Our target was PrtN, the pyocin activator protein from Pseudomonadota. The site on it was a largely hydrophobic helical surface with a loop running alongside, and the binder was a nanobody of 122 residues.

Here is the target sequence: MECTTLKTVFLLMAQYDARAVIPIEWVARDFFSHLTADNLVRKISAGAIALPLVRMEDSVRSAKGISLLDLAAYIDRRVEAARKECRQLTGQGGR

And here is the starting nanobody: DVQLVESGGGSVQAGGSLRLSCAASGRTSSIWIMAWFRQAPGKEREFVVAIEPSSGDTSYADSVKGRFTISVDNAKDTVYLQMNSLKPEDTAVYYCAALPKSYDPLKLFSYWGLGTQVTVSS

Predicted structure:
Amino acid sequence: MECTTLKTVFLLMAQYDARAVIPIEWVARDFFSHLTADNLVRKISAGAIALPLVRMEDSVRSAKGISLLDLAAYIDRRVEAARKECRQLTGQGGR
Amino acid sequence: DVQLVESGGGSVQAGGSLRLSCAASGRTSSIWIMAWFRQAPGKEREFVVAIEPSSGDTSYADSVKGRFTISVDNAKDTVYLQMNSLKPEDTAVYYCAALPKSYDPLKLFSYWGLGTQVTVSS
Repeated sequence: MECTTLKTVFLLMAQYDARAVIPIEWVARDFFSHLTADNLVRKISAGAIALPLVRMEDSVRSAKGISLLDLAAYIDRRVEAARKECRQLTGQGGR
Repeated sequence: DVQLVESGGGSVQAGGSLRLSCAASGRTSSIWIMAWFRQAPGKEREFVVAIEPSSGDTSYADSVKGRFTISVDNAKDTVYLQMNSLKPEDTAVYYCAALPKSYDPLKLFSYWGLGTQVTVSS
């Protein structure tokens, strides 16, 4: 790790007042701006987006959200995948 | 288990300073992140600041940036909150909290102190 980076968990704590579970509407607005909250839920439920969905009840009308810590881990995984792709496209992965 | 004991609260005039302490005991090696929260009467609990004791990395709520500073003494398993330029809006009970390495995603912070009162008069 060559660069100093602020941990994603700390950024999310500041952004979301350290809420344990972030409402799904906020996650869509802030990290999936190309999706509605309903579309985000459908993609998560279909396994297309690797985020655990938190349902506050066993009802389809239940409030839904994403754990702050799971969201931080997901963002970190997406960033690392992007870094790996960047290294491969620029020819640095073979060295 | 982990126990957290806050101290250093009190009354101060606006513009003044206070320093809070949170002493951790028990299985302190299990702590990943320590934080301060506050709660004013009739309001919801509010995040103030967090620190990772192992790295010194911190995160501050916007409302306290530049006025509050968190620090840690790892030899004593104690975090400190230096509160400068205090305002009446800072009046609250201040709670220390700890996030364990084996965290529960639904709770985030699992260990809490009993709180210490801070009162800022104009």

Every structure and outcome here came from computation, with no assay behind it. Residues are numbered sequentially along each chain, not by an antibody scheme.

At the outset, the nanobody's CDR1 and CDR2 gathered around the target's Phe10, while CDR3 covered Met13, Ala18, Ala20 and Leu69. Each variant was built on the best design so far, which I'll call the baseline. The replacements were always in the nanobody.

## Variant 1: positions 33, 51 and 109

We began with valine in place of Ile33 in CDR1, aspartate in place of Ile51 in CDR2 and glycine in place of Phe109 in CDR3. This variant was predicted to perform worse than the baseline. Ile33 had rested on the target's Phe10, Ile51 had grazed it, and Phe109 had covered Met13. Now no reliable complex emerged. All three replacements removed hydrophobic bulk, so we can't single one out.

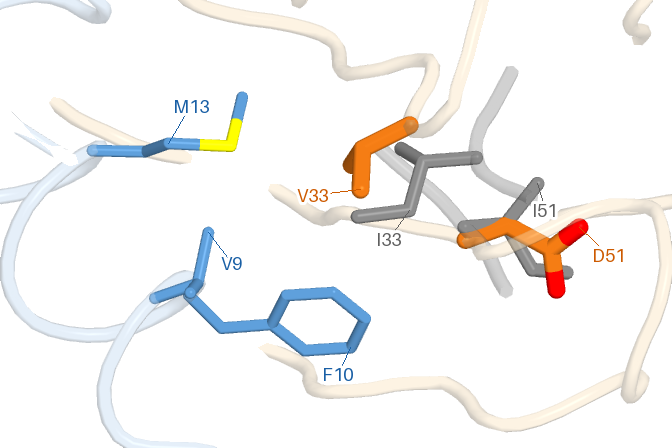
Valine in place of Ile33 and aspartate in place of Ile51 near target Val9, Phe10 and Met13, with old side chains gray, new ones orange and target residues blue. Throughout, dashed lines are the polar contacts of just the one model drawn; the description keeps to bonds found in a majority of the models.

## Variant 2: position 108

For aspartate in place of Leu108, in CDR3, the predicted outcome was a loss. The leucine had nestled among the target's Met13, Ala18, Ala20 and Leu69, and with aspartate the nanobody could not be placed convincingly. Burying a charge among those nonpolar side chains was probably too costly.

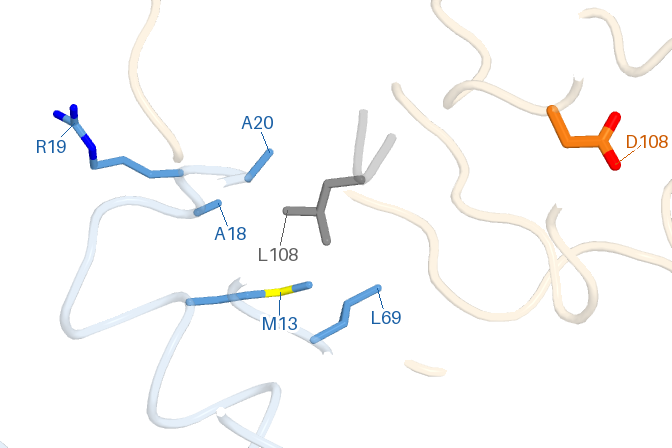
Aspartate in place of Leu108, laid onto the earlier design's pose, with target Met13, Ala18, Ala20 and Leu69.

## Variant 3: position 107

Glutamate in place of Lys107, also in CDR3, left predicted binding about where it was. The lysine had only brushed the target's Ala20, and the glutamate found no lasting partner. Charge apparently mattered little at this edge.

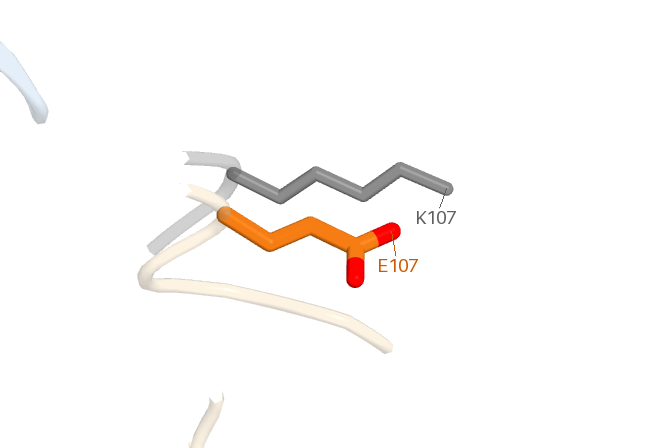
Glutamate in place of Lys107, with no target residue close enough to be drawn.

## Variant 4: positions 52, 100 and 106

Asparagine in place of Glu52 in CDR2, with leucine in place of Pro100 and valine in place of Leu106 in CDR3, made for an essentially unchanged binder in the prediction. Glu52 had touched the target's Phe10 and formed a salt bridge with Lys7; asparagine leaned on Leu6 instead. Position 100 stayed clear of the target and 106 remained marginal. So that salt bridge looked dispensable.

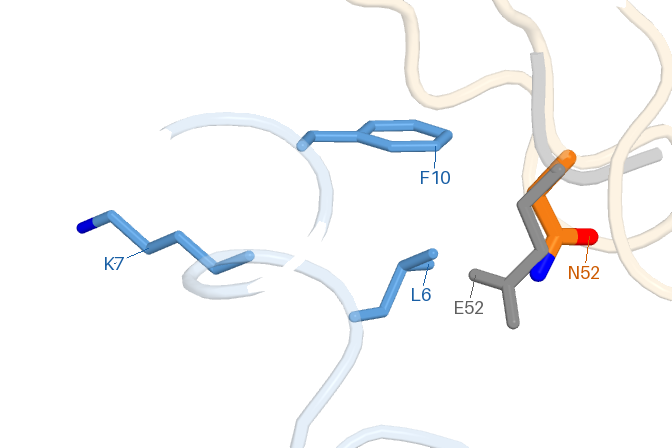
Asparagine in place of Glu52, with target Leu6, Lys7 and Phe10.

## Variant 5: positions 32, 57 and 106

Next came glutamate in place of Trp32 in CDR1, serine in place of Asp57 in CDR2 and arginine in place of Leu106 in CDR3: probably a worse binder, by the computation. Trp32 had lain against the target's Val9 and Leu69, Asp57 had paired with Lys7 and touched Phe10, and Leu106 had skimmed the surface around Ala20. No dependable pose remained. Trading an aromatic ring for a charge on nonpolar surface was a plausible cause, though it wasn't tested alone.

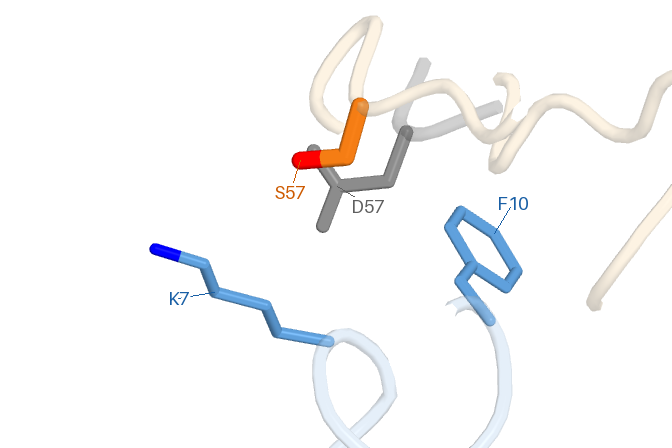
Serine in place of Asp57, with target Lys7 and Phe10.

## Variant 6: position 105

The model said that tyrosine in place of Pro105, in CDR3, left the interface about as strong as before. Proline had just reached the target's Ala20 and Ser67, and tyrosine settled against Ser67. There was room for a ring, but one small polar neighbour presumably offered it little.

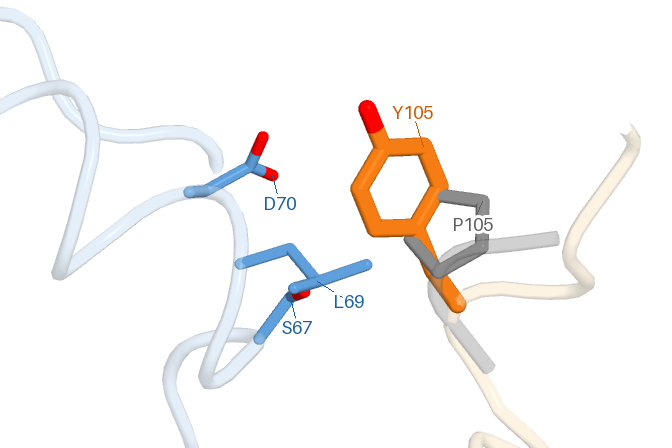
Tyrosine in place of Pro105, with target Ser67, Leu69 and Asp70.

## Variant 7: positions 59, 103 and 109

With arginine in place of Ser59 in CDR2, plus alanine in place of Tyr103 and isoleucine in place of Phe109 in CDR3, the variant was predicted to perform far worse than the baseline. Ser59 had sat against the target's Phe10 and hydrogen-bonded to its backbone, while Tyr103 had met Leu69 and Phe109 had met Met13. The complex could no longer be modelled with confidence. Crowding at 59 or the loss of either ring could have been responsible.

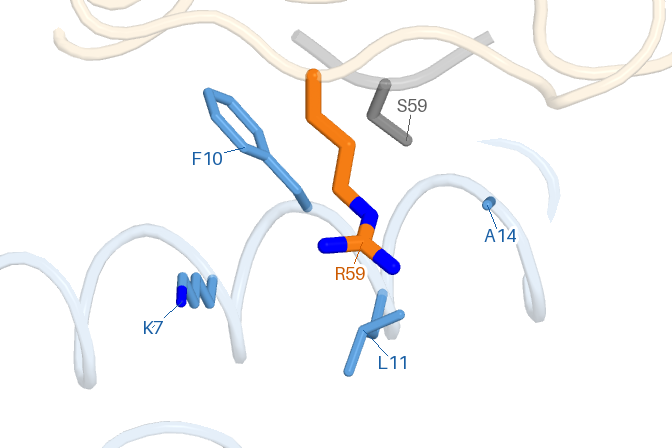
Arginine in place of Ser59, with target Lys7, Phe10, Leu11 and Ala14.

## Variant 8: position 57

For leucine in place of Asp57, in CDR2, the computed outcome was a wash. Leucine kept the contact with the target's Phe10 but gave up the salt bridge to Lys7. Exposed ion pairs often contribute little, because water competes for both charges, and that may have applied here.

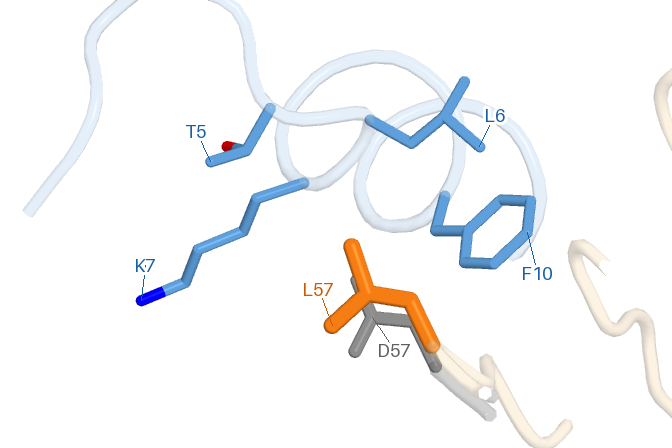
Leucine in place of Asp57, with target Leu6, Lys7 and Phe10.

## Variant 9: position 59

Valine in place of Ser59, in CDR2, shifted predicted binding favorably, and this became the baseline. Valine still sat against the target's Phe10, although serine's hydrogen bond was gone and the nanobody's Ala50 slipped away from that ring. So a shorter contact list did not mean a poorer design. A compact nonpolar side chain probably suited the ring better than a hydroxyl did.

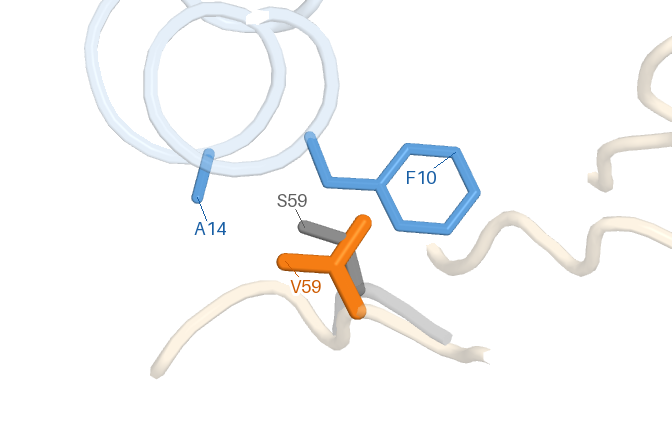
Valine in place of Ser59, with target Phe10 and Ala14.

## Variant 10: positions 32, 33 and 55

Serine in place of Trp32 and valine in place of Ile33 in CDR1, with glutamate in place of Ser55 in CDR2, made for a worse predicted binder. Tryptophan's contact with the target's Val9 gave way to a faint touch on Leu6. Valine kept Phe10 and added Leu6, while position 55 lost its slight contact with Lys7. Elsewhere, the nanobody's Ala50 regained Phe10 and Glu52 reached Leu6, but both salt bridges to Lys7 broke. The missing tryptophan was again a suspect, though only one of several.

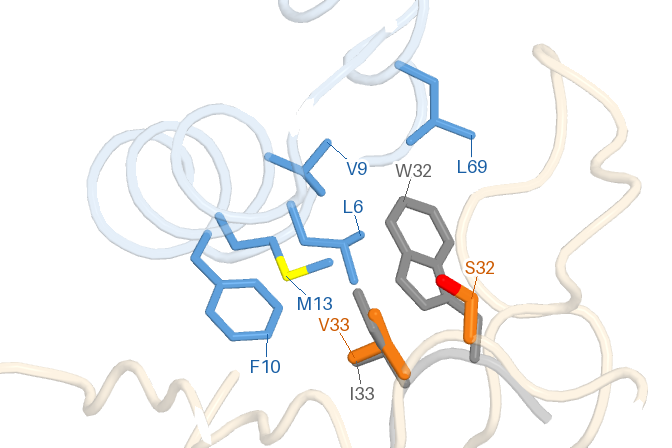
Serine in place of Trp32 and valine in place of Ile33, with target Leu6, Val9 and Phe10.

## Variant 11: positions 33, 58 and 108

Then we had leucine in place of Ile33 in CDR1, isoleucine in place of Thr58 in CDR2 and histidine in place of Leu108 in CDR3: probably a far worse binder, according to the prediction. Ile33 had pressed on the target's Phe10, Thr58 had grazed Leu6 and Phe10, and Leu108 had filled the patch by Met13. No credible arrangement was found. A polar ring in that patch may have hurt, but the other replacements could have too.

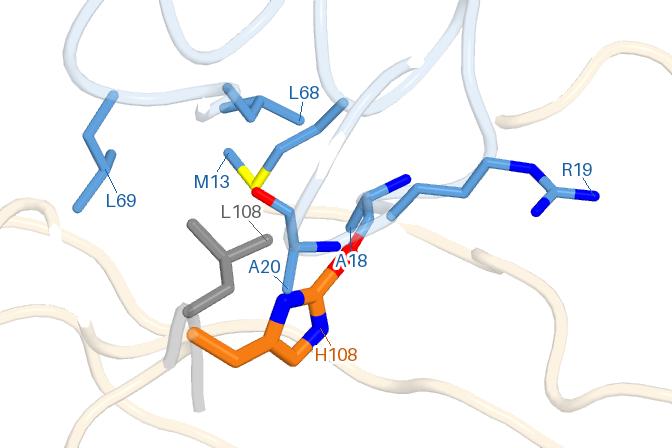
Histidine in place of Leu108, with target Met13, Ala18, Ala20 and Leu69.

## Variant 12: position 109

The model said that histidine in place of Phe109, in CDR3, weakened the interface greatly. Phenylalanine had lain on the target's Met13, and histidine yielded no trustworthy pose. This time the position was isolated. Methionine packs well against aromatic rings, but a smaller, more polar ring apparently wasn't enough.

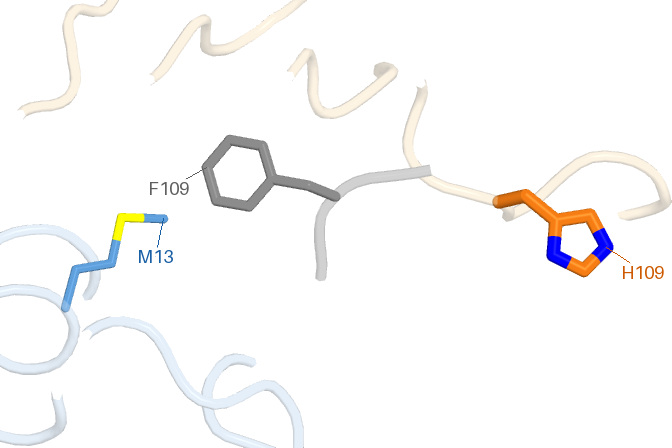
Histidine in place of Phe109, laid onto the earlier design's pose, with target Met13.

## Variant 13: position 108

With tyrosine in place of Leu108, in CDR3, the variant was predicted to perform better than the baseline, and it was carried forward. Tyrosine kept leucine's contacts with the target's Met13, Ala18, Ala20 and Leu69, extended to Arg19, and hydrogen-bonded to the backbone of Ala18. Unlike aspartate or histidine, it offered a broad hydrophobic face with a polar tip, which likely matched this patch and the loop bordering it.

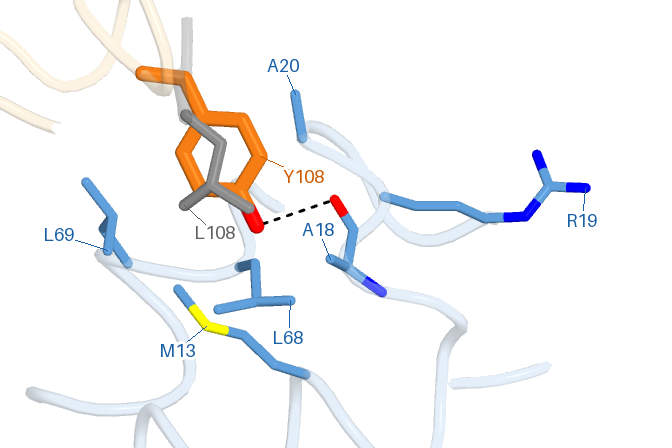
Tyrosine in place of Leu108, with target Met13, Ala18, Arg19, Ala20 and Leu69.

## Variant 14: position 57

For glutamate in place of Asp57, in CDR2, the predicted outcome was neither gain nor loss. The longer acid touched the target's Lys7 and Phe10 without keeping the salt bridge, and the nanobody's Ala50 returned to Phe10. As with leucine, the position seemed tolerant.

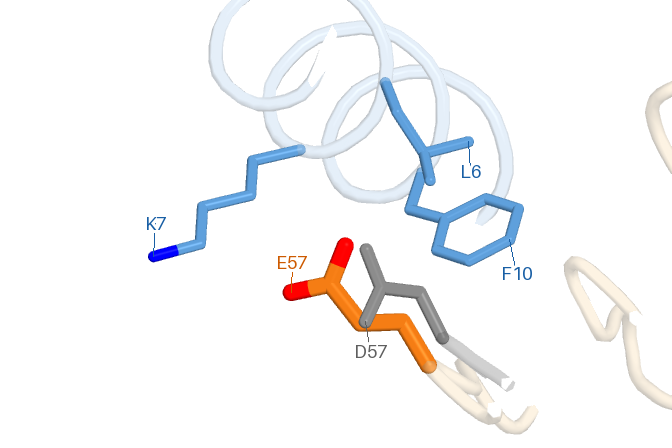
Glutamate in place of Asp57, with target Leu6, Lys7 and Phe10.

## Variant 15: positions 52, 102 and 106

Asparagine in place of Glu52 in CDR2, with proline in place of Ser102 and valine in place of Leu106 in CDR3, left modelled binding much as it was. Position 52 again traded the target's Lys7 and Phe10 for Leu6, and neither CDR3 position held a contact before or after. The nanobody's Ile33 gained Leu6 and Ala50 gained Phe10, while Trp32 lost Val9. These shifts may simply have cancelled.

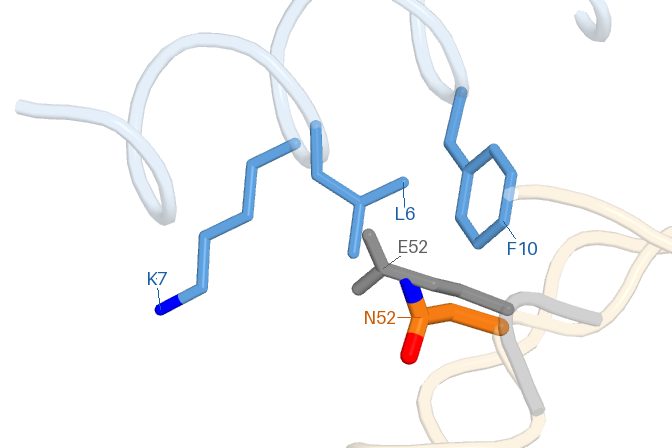
Asparagine in place of Glu52, with target Leu6, Lys7 and Phe10.

## Variant 16: position 99

Glutamate in place of Leu99, in CDR3, made for a far worse binder in the prediction. Leucine had made only glancing contact with the target's Met13 and Leu69, yet glutamate left the complex without a well-defined pose. Those contacts alone don't explain so large an effect. Perhaps the charge sat too near the hydrophobic patch, or the leucine had supported the shape of CDR3.

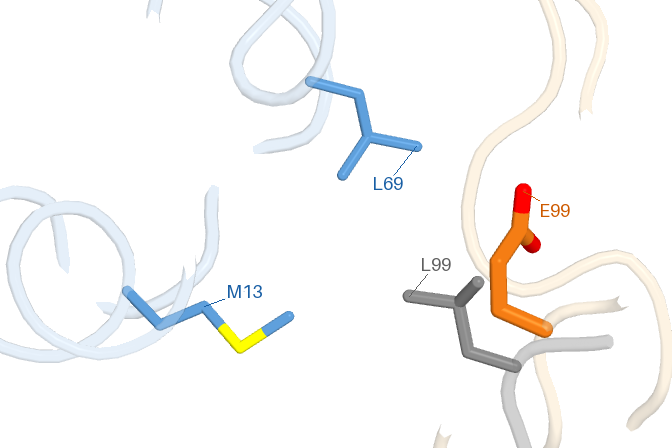
Glutamate in place of Leu99, with target Met13 and Leu69.

## Variant 17: positions 52, 54 and 105

Here we had serine in place of Glu52 and aspartate in place of Ser54 in CDR2, with valine in place of Pro105 in CDR3: probably a better binder, by the computation, and the new baseline. Position 52 left the target's Lys7 and Phe10 for Leu6. Position 54 made no stable contact either way, and valine, like proline, only skimmed Ser67 and Asp70. The nanobody's Ile33 and Asp57 gained Leu6, and Ala50 gained Phe10 as Asp57 left it. Closer packing around Leu6 may have helped, but variant 15 had shifted similarly without benefit, so the cause remained uncertain.

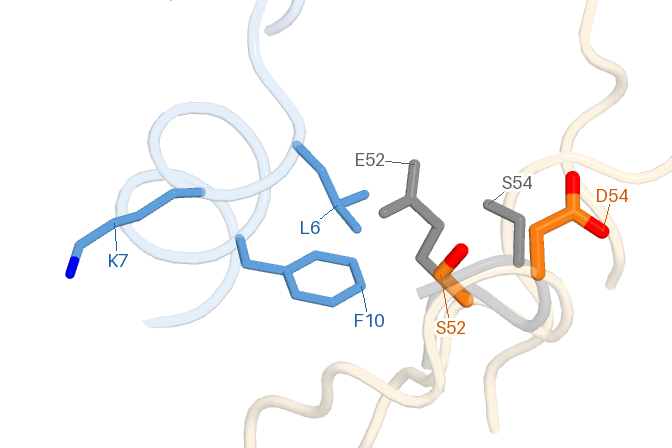
Serine in place of Glu52 and aspartate in place of Ser54, with target Leu6, Lys7 and Phe10.

## What the predictions favored

That variant was the best overall, with a confidently modelled interface and far better predicted binding than the start. It carried the replacements Ser52, Asp54, Val59, Val105 and Tyr108.

Here is its sequence: DVQLVESGGGSVQAGGSLRLSCAASGRTSSIWIMAWFRQAPGKEREFVVAISPDSGDTVYADSVKGRFTISVDNAKDTVYLQMNSLKPEDTAVYYCAALPKSYDVLKYFSYWGLGTQVTVSS

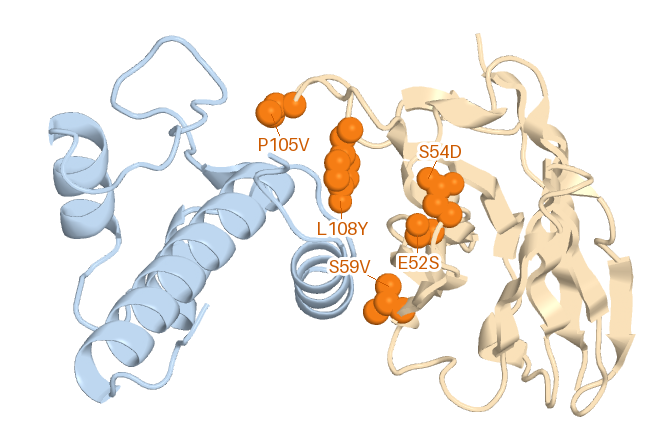
The whole final complex, with the target pale blue, the nanobody pale orange and the side chains that differ from the start as orange spheres.

So what did this target want? The predictions favored hydrophobic cover over two neighbouring areas. Around the target's Met13, Ala18, Ala20 and Leu69, they favored tyrosine at nanobody position 108, with its backbone hydrogen bond, along with phenylalanine at 109 and leucine at 99. The framework's Phe37 and Phe47, never varied, also met the target's loop, with Phe47 hydrogen-bonded to the backbone of Asp17.

Around the target's Leu6 and Phe10, they favored a compact nonpolar residue at nanobody position 59, supported by Ala50, Ser52 and Asp57. Trp32 and Ile33 looked worth keeping, although neither was changed alone. Positions 57, 105 and 107 tolerated quite different side chains, and neither salt bridge to the target's Lys7 seemed essential. The clearest things to avoid were an acid at nanobody position 99 or 108 and histidine at 109.